The target was the acetolactate synthase small subunit from Paenibacillaceae, or possibly one domain of it.

Target sequence: MPRRLIGITANDTPGVLQRVSGLFSRRGYNIESITVGPSEKEGRSRMVVAARGDDAVIRQMRSQLLKLIDVLEVVPLEEKPCVSRELMLVKLRMDPAKRSEIQSLADTFRCSVVDVGLDSMIVQVVGDADKNDAFLQLIRPYGLLELTRTGETAMNRGG

Starting sequence of the minibinder: GKYQFDLKVEYDPDKGTYTITAARKPADDDDDDVDNWPELQTQTYPADEDGRLKHFSFKFDNLN

Computed backbone of the complex, before any changes:
Amino acid sequence: MPRRLIGITANDTPGVLQRVSGLFSRRGYNIESITVGPSEKEGRSRMVVAARGDDAVIRQMRSQLLKLIDVLEVVPLEEKPCVSRELMLVKLRMDPAKRSEIQSLADTFRCSVVDVGLDSMIVQVVGDADKNDAFLQLIRPYGLLELTRTGETAMNRGG
Amino acid sequence: GKYQFDLKVEYDPDKGTYTITAARKPADDDDDDVDNWPELQTQTYPADEDGRLKHFSFKFDNLN
């Protein structure tokens, strides 16, 4: 099933997240991630949902979400060119013999080393989910100590 | 495959914190106790100046 990104704008009222989540649970949607934050307009939230599904699933999800009183707009983002980004932080075991090799991988992926300890390092990765997955696969053999990922936020290109 | 998803948002007024619990399981798994679900994440956030939770995120899968 293809990975799909959906943008949701809603009034930021108590209970809106529970009502959205209840809809996802009842319909059995395959949700992979959600990012939530204030939108550009006061009192409103922006949610970006990553889910697995075909066009019919996404059309149903949009229709169902729009029935919720606080949901104002639902945009399937992958129907147009979009920009998506996820922050990933990775803590790796620091083997001195492998240090330059890890640095070379980070440079190739244009990642930032944001902490260096005696026995570990932290790498910041900002990209779409595919870039972040690829980097993670390459660095896992060096000793993955800790991982955190936000999930993607996204918006359509242009105006 | 199909999944079942649950998102719980709880406020603790004594601590001034929100706890987000996100969980999912394959839909053909008939264990209805969310605490047993194979993908479960819990995060705790302090309430903001307005007593609200305005930012959070979670991501299932792709970790290992």

All structures and effects on binding described here were estimates from a structure prediction model, and none was measured.

## Round 1: Y3T and D61H

In the binder's first strand, Y3 packed against target N30, while the loop residue D61 had no steady contact. Mutating them together, as Y3T and D61H, was a predicted setback, so the starting design remained the parent sequence. T3 only grazed target G28 and N30, and H61 packed against target L147 and R149. The new histidine contacts may not have repaid the loss of the aromatic ring.

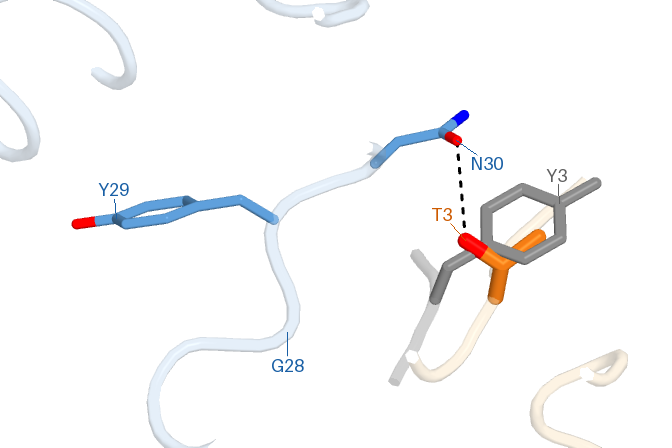
Y3T beside target G28, Y29 and N30, with the old side chain in gray, the new one in orange and target residues in blue. In every panel, a dashed line is a polar contact in that particular model; the description keeps to bonds found in a majority of the models.

## Round 2: K2Y and Q4R

K2Y and Q4R replaced two residues near the binder's N-terminus that had no steady target contact. The variant was predicted to bind about as well as the parent sequence and was not retained. Neither new side chain engaged the target, which probably explained the tolerance, although binder L7 gained a backbone hydrogen bond to target S25 and binder R52 packed against target T13.

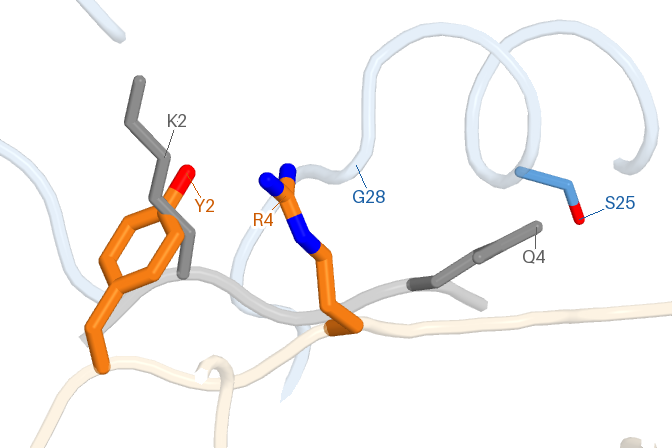
Q4R and K2Y, with target S25 and G28.

## Round 3: L7E and F56W

Binder L7 packed against target S21 and bonded to it through its backbone. F56, in the fourth strand, packed against target L17 and V36 and paired with the V36 backbone. Introducing L7E and F56W sharply decreased the predicted affinity, and no reliable complex emerged. A charge in place of leucine or an oversized indole in a hydrophobic site could each have been responsible.

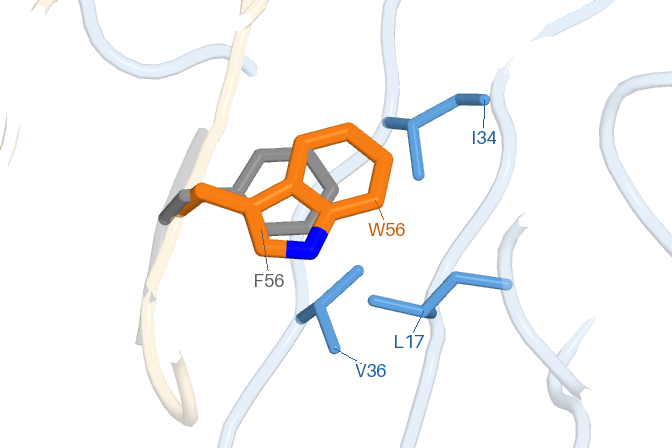
F56W, with target L17, I34 and V36.

## Round 4: V9S, K54E and K59E

Binder V9 packed against target L17 and Q18, and K54 skimmed target D12 and V36 to P38. K59 formed a salt bridge with target E86 and packed against S33, R149 and G151, near the like charges of target R3 and R149. Together, V9S, K54E and K59E produced much looser predicted binding than the parent sequence, without a dependable pose. Lost hydrophobic packing and two charge reversals near acidic target residues were all plausible causes.

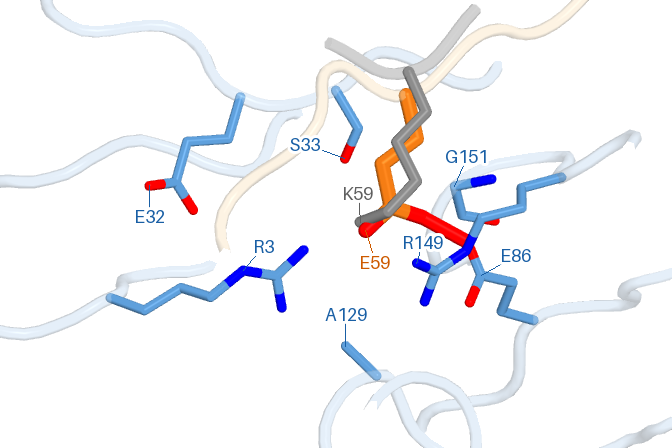
K59E, with target residues including R3, S33, E86 and R149.

## Round 5: F56L

F56L alone replaced the binder ring that lay against target L17 and V36. The variant's affinity was estimated to be far lower than that of the parent sequence, and the binder could not be placed with confidence. Since leucine is also hydrophobic, this site probably needed the size or flat shape of the ring.

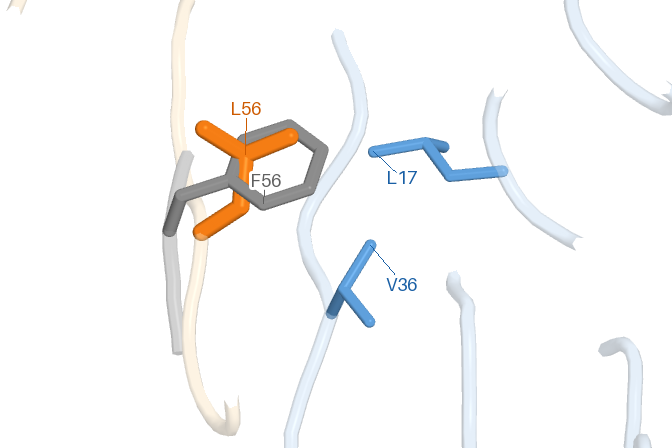
F56L, with target L17 and V36.

## Round 6: F58Y and F60Q

Binder F58 packed against target I31, S33 and I34 and paired with the I34 backbone, while F60 packed against and paired with target E32. The combination of F58Y and F60Q amounted to a large predicted setback, with no credible pose. Both mutations added polarity along the paired strand, and glutamine also removed a ring, but their effects could not be separated.

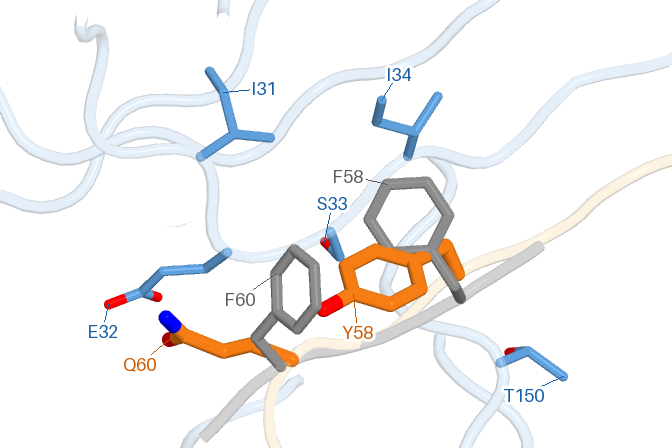
F58Y and F60Q, with target I31 to I34 and T150.

## Round 7: R24Y and N64L

R24, in the binder's second strand, hydrogen-bonded to target N30, whereas the terminal N64 had no steady contact. The variant carrying R24Y and N64L was predicted to bind far less avidly than the parent sequence and gave no trustworthy complex. Tyrosine may have been unable to reproduce the bond made by the long, flexible arginine, although N64L could also have contributed.

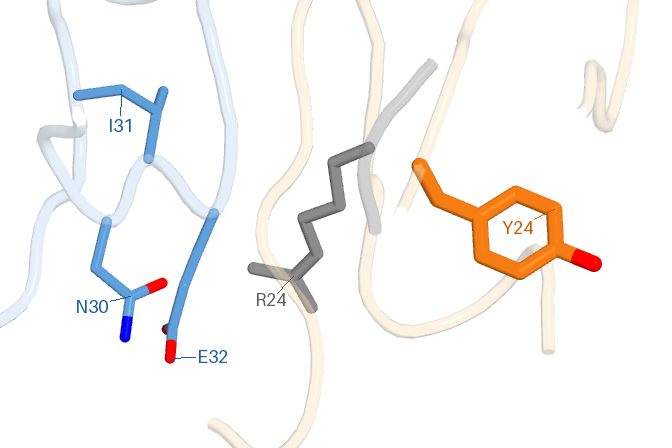
R24Y, with target N30, I31 and E32.

## Round 8: N62S and L63D

In the binder's tail, N62 brushed target L136 and R149, and the L63 backbone bonded to target R140. Introducing N62S and L63D increased the predicted affinity, and this variant became the parent sequence. S62 lightly touched target E32 and D133, D63 made no steady contact, and binder F60 stopped packing against target E32. These contacts did not explain the gain.

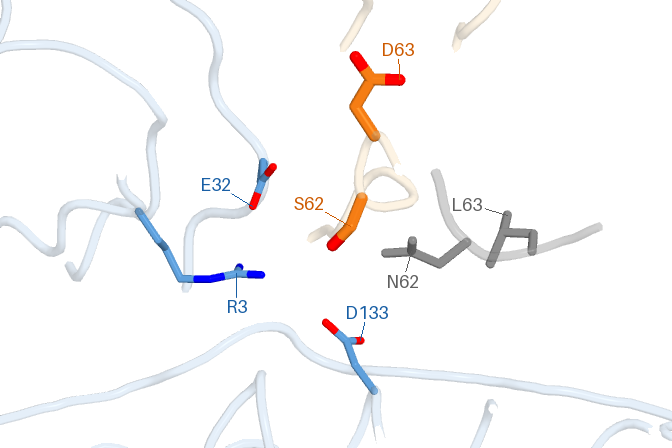
L63D and N62S, with target R3, E32 and D133 and the old binder laid onto the new pose.

## Round 9: F5N

In the new parent sequence, F5 packed against target F24 and I31 and paired with the backbone of target R26 and R27. F5N produced tighter predicted binding and was carried forward. The pose shifted, with N5 bonding through its backbone to target N30 and through its side chain to the target I31 backbone. Binder Y3 exchanged packing for a backbone bond to target N30, V9 gained a backbone bond to target S21, and Y11 reached target P14. Binder D6 lost a bond to target R26, and L7 its packing on target S21. The small amide probably let the first strand settle where it could satisfy exposed polar groups on the target.

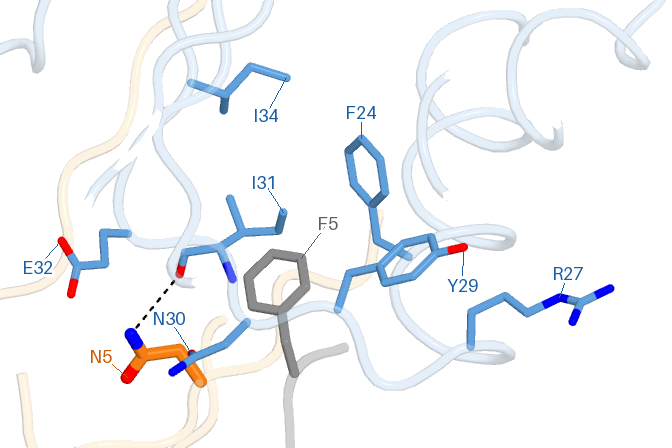
F5N, with target residues including F24, N30 and I31.

## Round 10: G51Y and S57N

The binder's loop residue G51 lay lightly against target P14 and G15, and S57 packed against target T35 and T150. With G51Y and S57N, affinity was estimated to be far lower than that of the parent sequence, and no reliable pose was found. Both mutations added bulk, which may have strained the loop or crowded the two threonines.

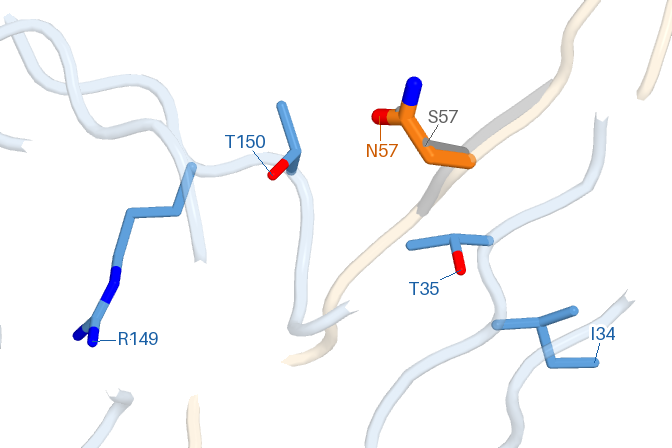
S57N, with target I34, T35, R149 and T150.

## Round 11: Q4H, K8P and D63T

Binder Q4 by then packed against target N30, while K8 and D63 only grazed target S21 and R140, respectively. Q4H, K8P and D63T together were a severe predicted setback, leaving the pose uncertain. Proline lacks an amide hydrogen and may have disrupted the first strand, though the other mutations could not be excluded.

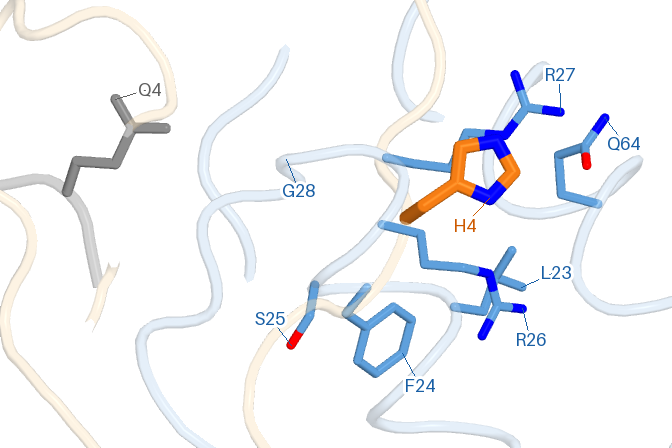
Q4H, with target L23 to G28 and Q64 and the variant laid onto the earlier design's pose.

## Round 12: K8L

K8L alone replaced the first-strand lysine that had slight contact with target S21. The variant was predicted to bind much less avidly than the parent sequence and yielded no convincing complex. So marginal a contact did not account for so large a loss.

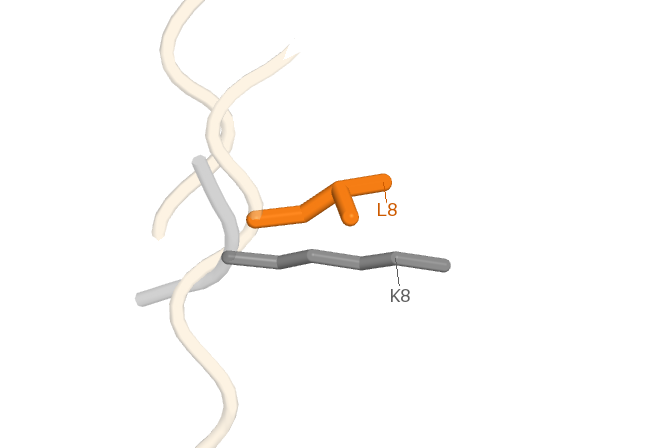
K8L, with no target residue close enough to be drawn.

## Round 13: E10Q and K59E

Binder E10 skimmed target Q18, and K59 still bridged to target E86 while lying near target R3 and R149. Introducing E10Q and K59E greatly decreased the predicted affinity. Neither new residue held a steady contact. Binder V9 and R52 also lost their bonds to target S21 and D12, and Y11 its packing on target Q18. Glutamate might have seemed suited to the nearby arginines, but both variants containing K59E fared badly, perhaps through repulsion by target E86. Neither tested it alone.

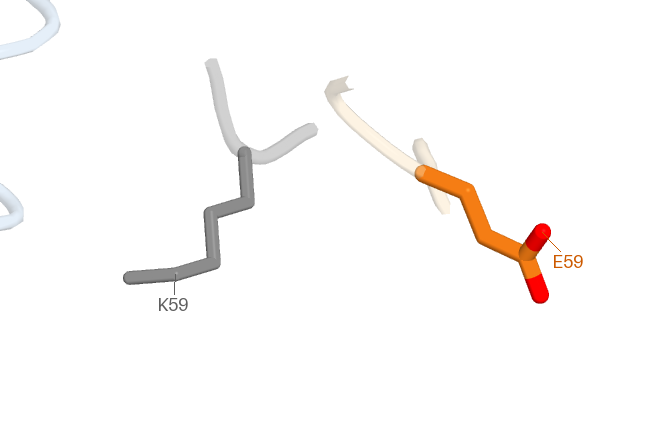
K59E, with the old binder laid onto the new pose and no target residue close enough to be drawn.

## Round 14: G51I and D63N

G51I and D63N altered two binder loop residues that had only faint contacts, G51 with target P14 and G15, and D63 with target R140. Compared with the parent sequence, they produced far looser predicted binding and no dependable pose. As in round 10, the loop may have needed glycine's small size or flexibility. However, both variants that replaced D63 also did poorly, so the cause remained ambiguous.

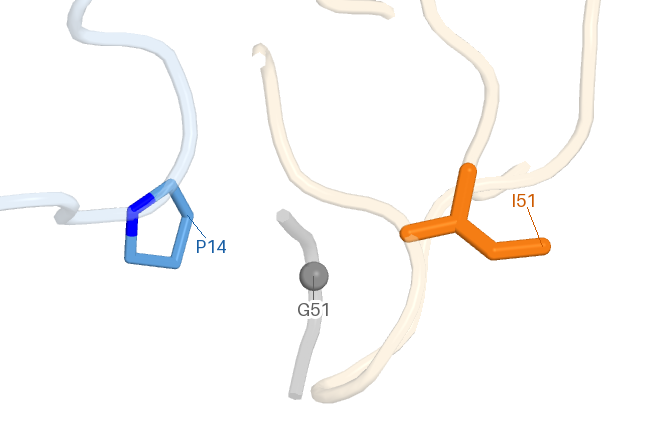
G51I, with target P14 and the variant laid onto the earlier design's pose.

## Round 15: K8L, P26R and F58Y

Binder K8 grazed target S21, P26 in the second strand had no steady contact, and F58 paired with the target I34 backbone. With K8L, P26R and F58Y, affinity was estimated to be higher than that of the parent sequence, which this variant replaced. L8 brushed target S21 and S25, R26 stayed clear of the target, and Y58 kept the pairing. Binder L7 took over from V9 in bonding to target S21, S62 bonded to target D133, and K59 lost contact with target E86.

No single mutation could be credited. K8L had been strongly unfavorable alone, and F58Y had been part of an unfavorable pair, so context evidently mattered. Removing a strand proline may have steadied the binder's fold.

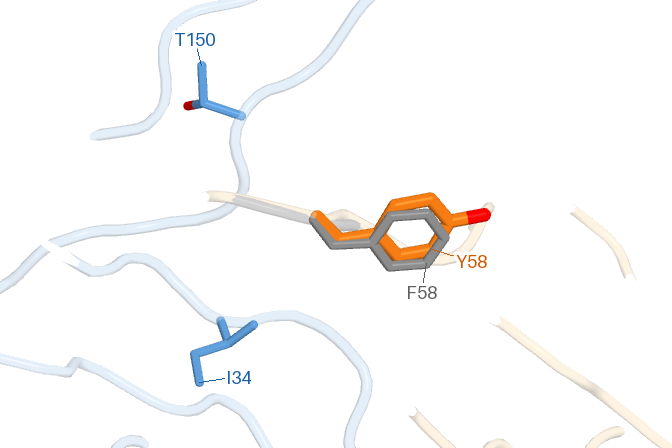
F58Y, with target I34 and T150.

## Round 16: K54L

K54L removed the charge from a binder loop residue that skimmed target D12, V36, G37 and P38. This was a predicted setback. L54 kept the same light contacts, but binder R52 lost its bond to the target D12 backbone and L7 its bond to target S21. Binder V9 regained its bond to target S21, and K59 its salt bridge to target E86. A positive charge near target D12 may have helped to hold the loop in place.

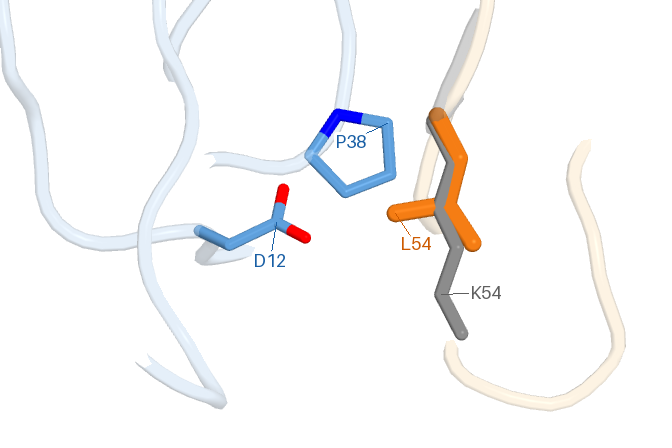
K54L, with target D12 and P38.

## Round 17: F56Y

F56Y added a hydroxyl to the binder ring that packed against target L17, I34 and V36. The variant was predicted to bind about as well as the parent sequence, which was kept. Y56 preserved the backbone pairing and the packing on target I34 and V36, but not on L17. Binder K59 regained packing on target E86, and S62 lost its bond to target D133. Set against the leucine and tryptophan variants, this suggested that the site suited a six-membered aromatic ring.

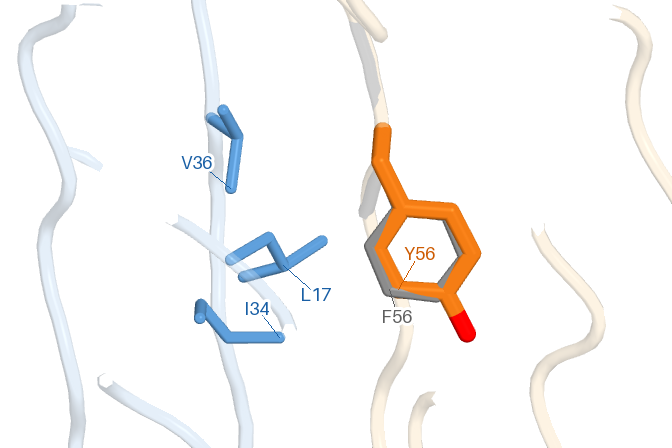
F56Y, with target L17, I34 and V36.

## Round 18: V34P

Binder V34 lay in a loop without steady target contact. Introducing V34P left the predicted affinity essentially unchanged, and the mutation was not retained. P34 also stayed off the interface, while binder K59 recovered its salt bridge to target E86 and S62 lost its bond to target D133. A loop away from the target could presumably accommodate proline.

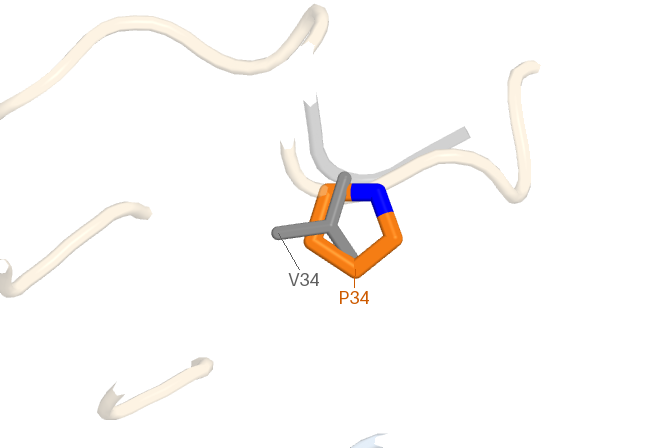
V34P, with no target residue close enough to be drawn.

## Round 19: Y3H, Y11E and Y58E

Binder Y3 and Y58 made backbone bonds to target N30 and I34, respectively, and Y11 packed against target P14, G15 and Q18, with a backbone bond to Q18. Y3H, Y11E and Y58E produced much looser predicted binding than the parent sequence, with no reliable complex. Glutamate probably could not replace the broad packing surface of Y11, and losing three tyrosines may also have destabilized the binder's strands.

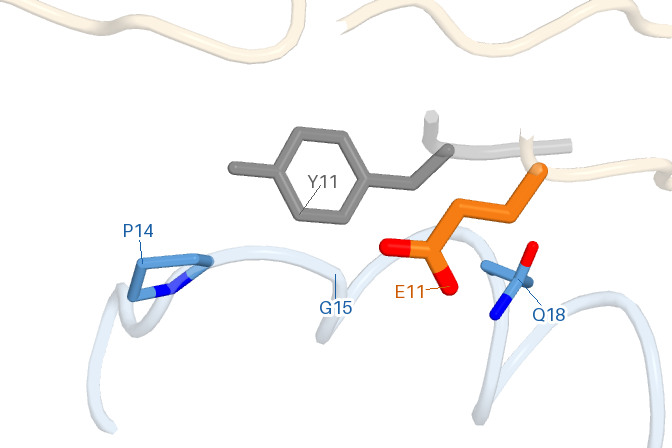
Y11E, with target P14, G15 and Q18 and the variant laid onto the earlier design's pose.

## What the predictions favored

The best design came from round 15 and carried F5N, K8L, P26R, F58Y, N62S and L63D. Its interface was modelled with confidence, and it was predicted to bind far better than the starting design.

Final sequence: GKYQNDLLVEYDPDKGTYTITAARKRADDDDDDVDNWPELQTQTYPADEDGRLKHFSYKFDSDN

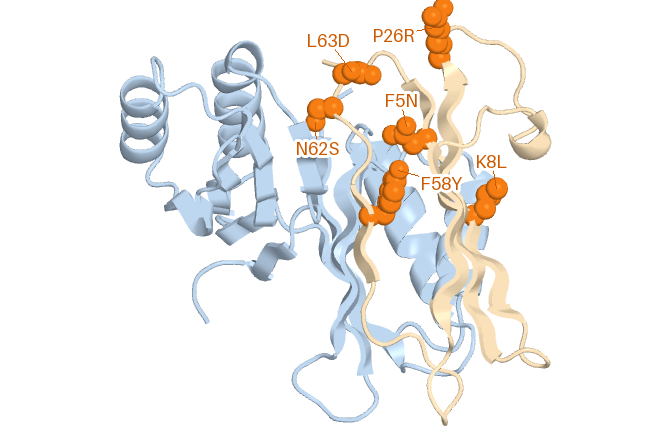
The whole final complex, with the target in pale blue, the binder in pale orange and side chains that differ from the start as orange spheres.

The predictions favored a binder that paired positions 56, 58 and 60 with the backbone of target V36, I34 and E32. Position 56 suited phenylalanine or tyrosine against the hydrophobic patch around target I34 and V36. Aromatic residues persisted at 58 and 60, with a small serine at 57 against target T35 and T150. Lysine was retained at 59, although its salt bridge appeared dispensable.

The binder's first strand formed the other main contact surface. The predictions favored asparagine over phenylalanine at position 5, where it bonded to the target I31 backbone. Hydrophobic L7 and V9 covered target I31 and L17, and Y11 lay over target P14 to Q18. Nearby, binder R52 bonded to the target D12 backbone, and lysine was preferred to leucine at 54.

The clearest substitution to avoid was leucine at 56, along with K8L made on its own. Evidence from combined mutations also argued, less firmly, against bulk at 51 and 57, proline at 8, and glutamate at 7, 11, 54, 58 or 59.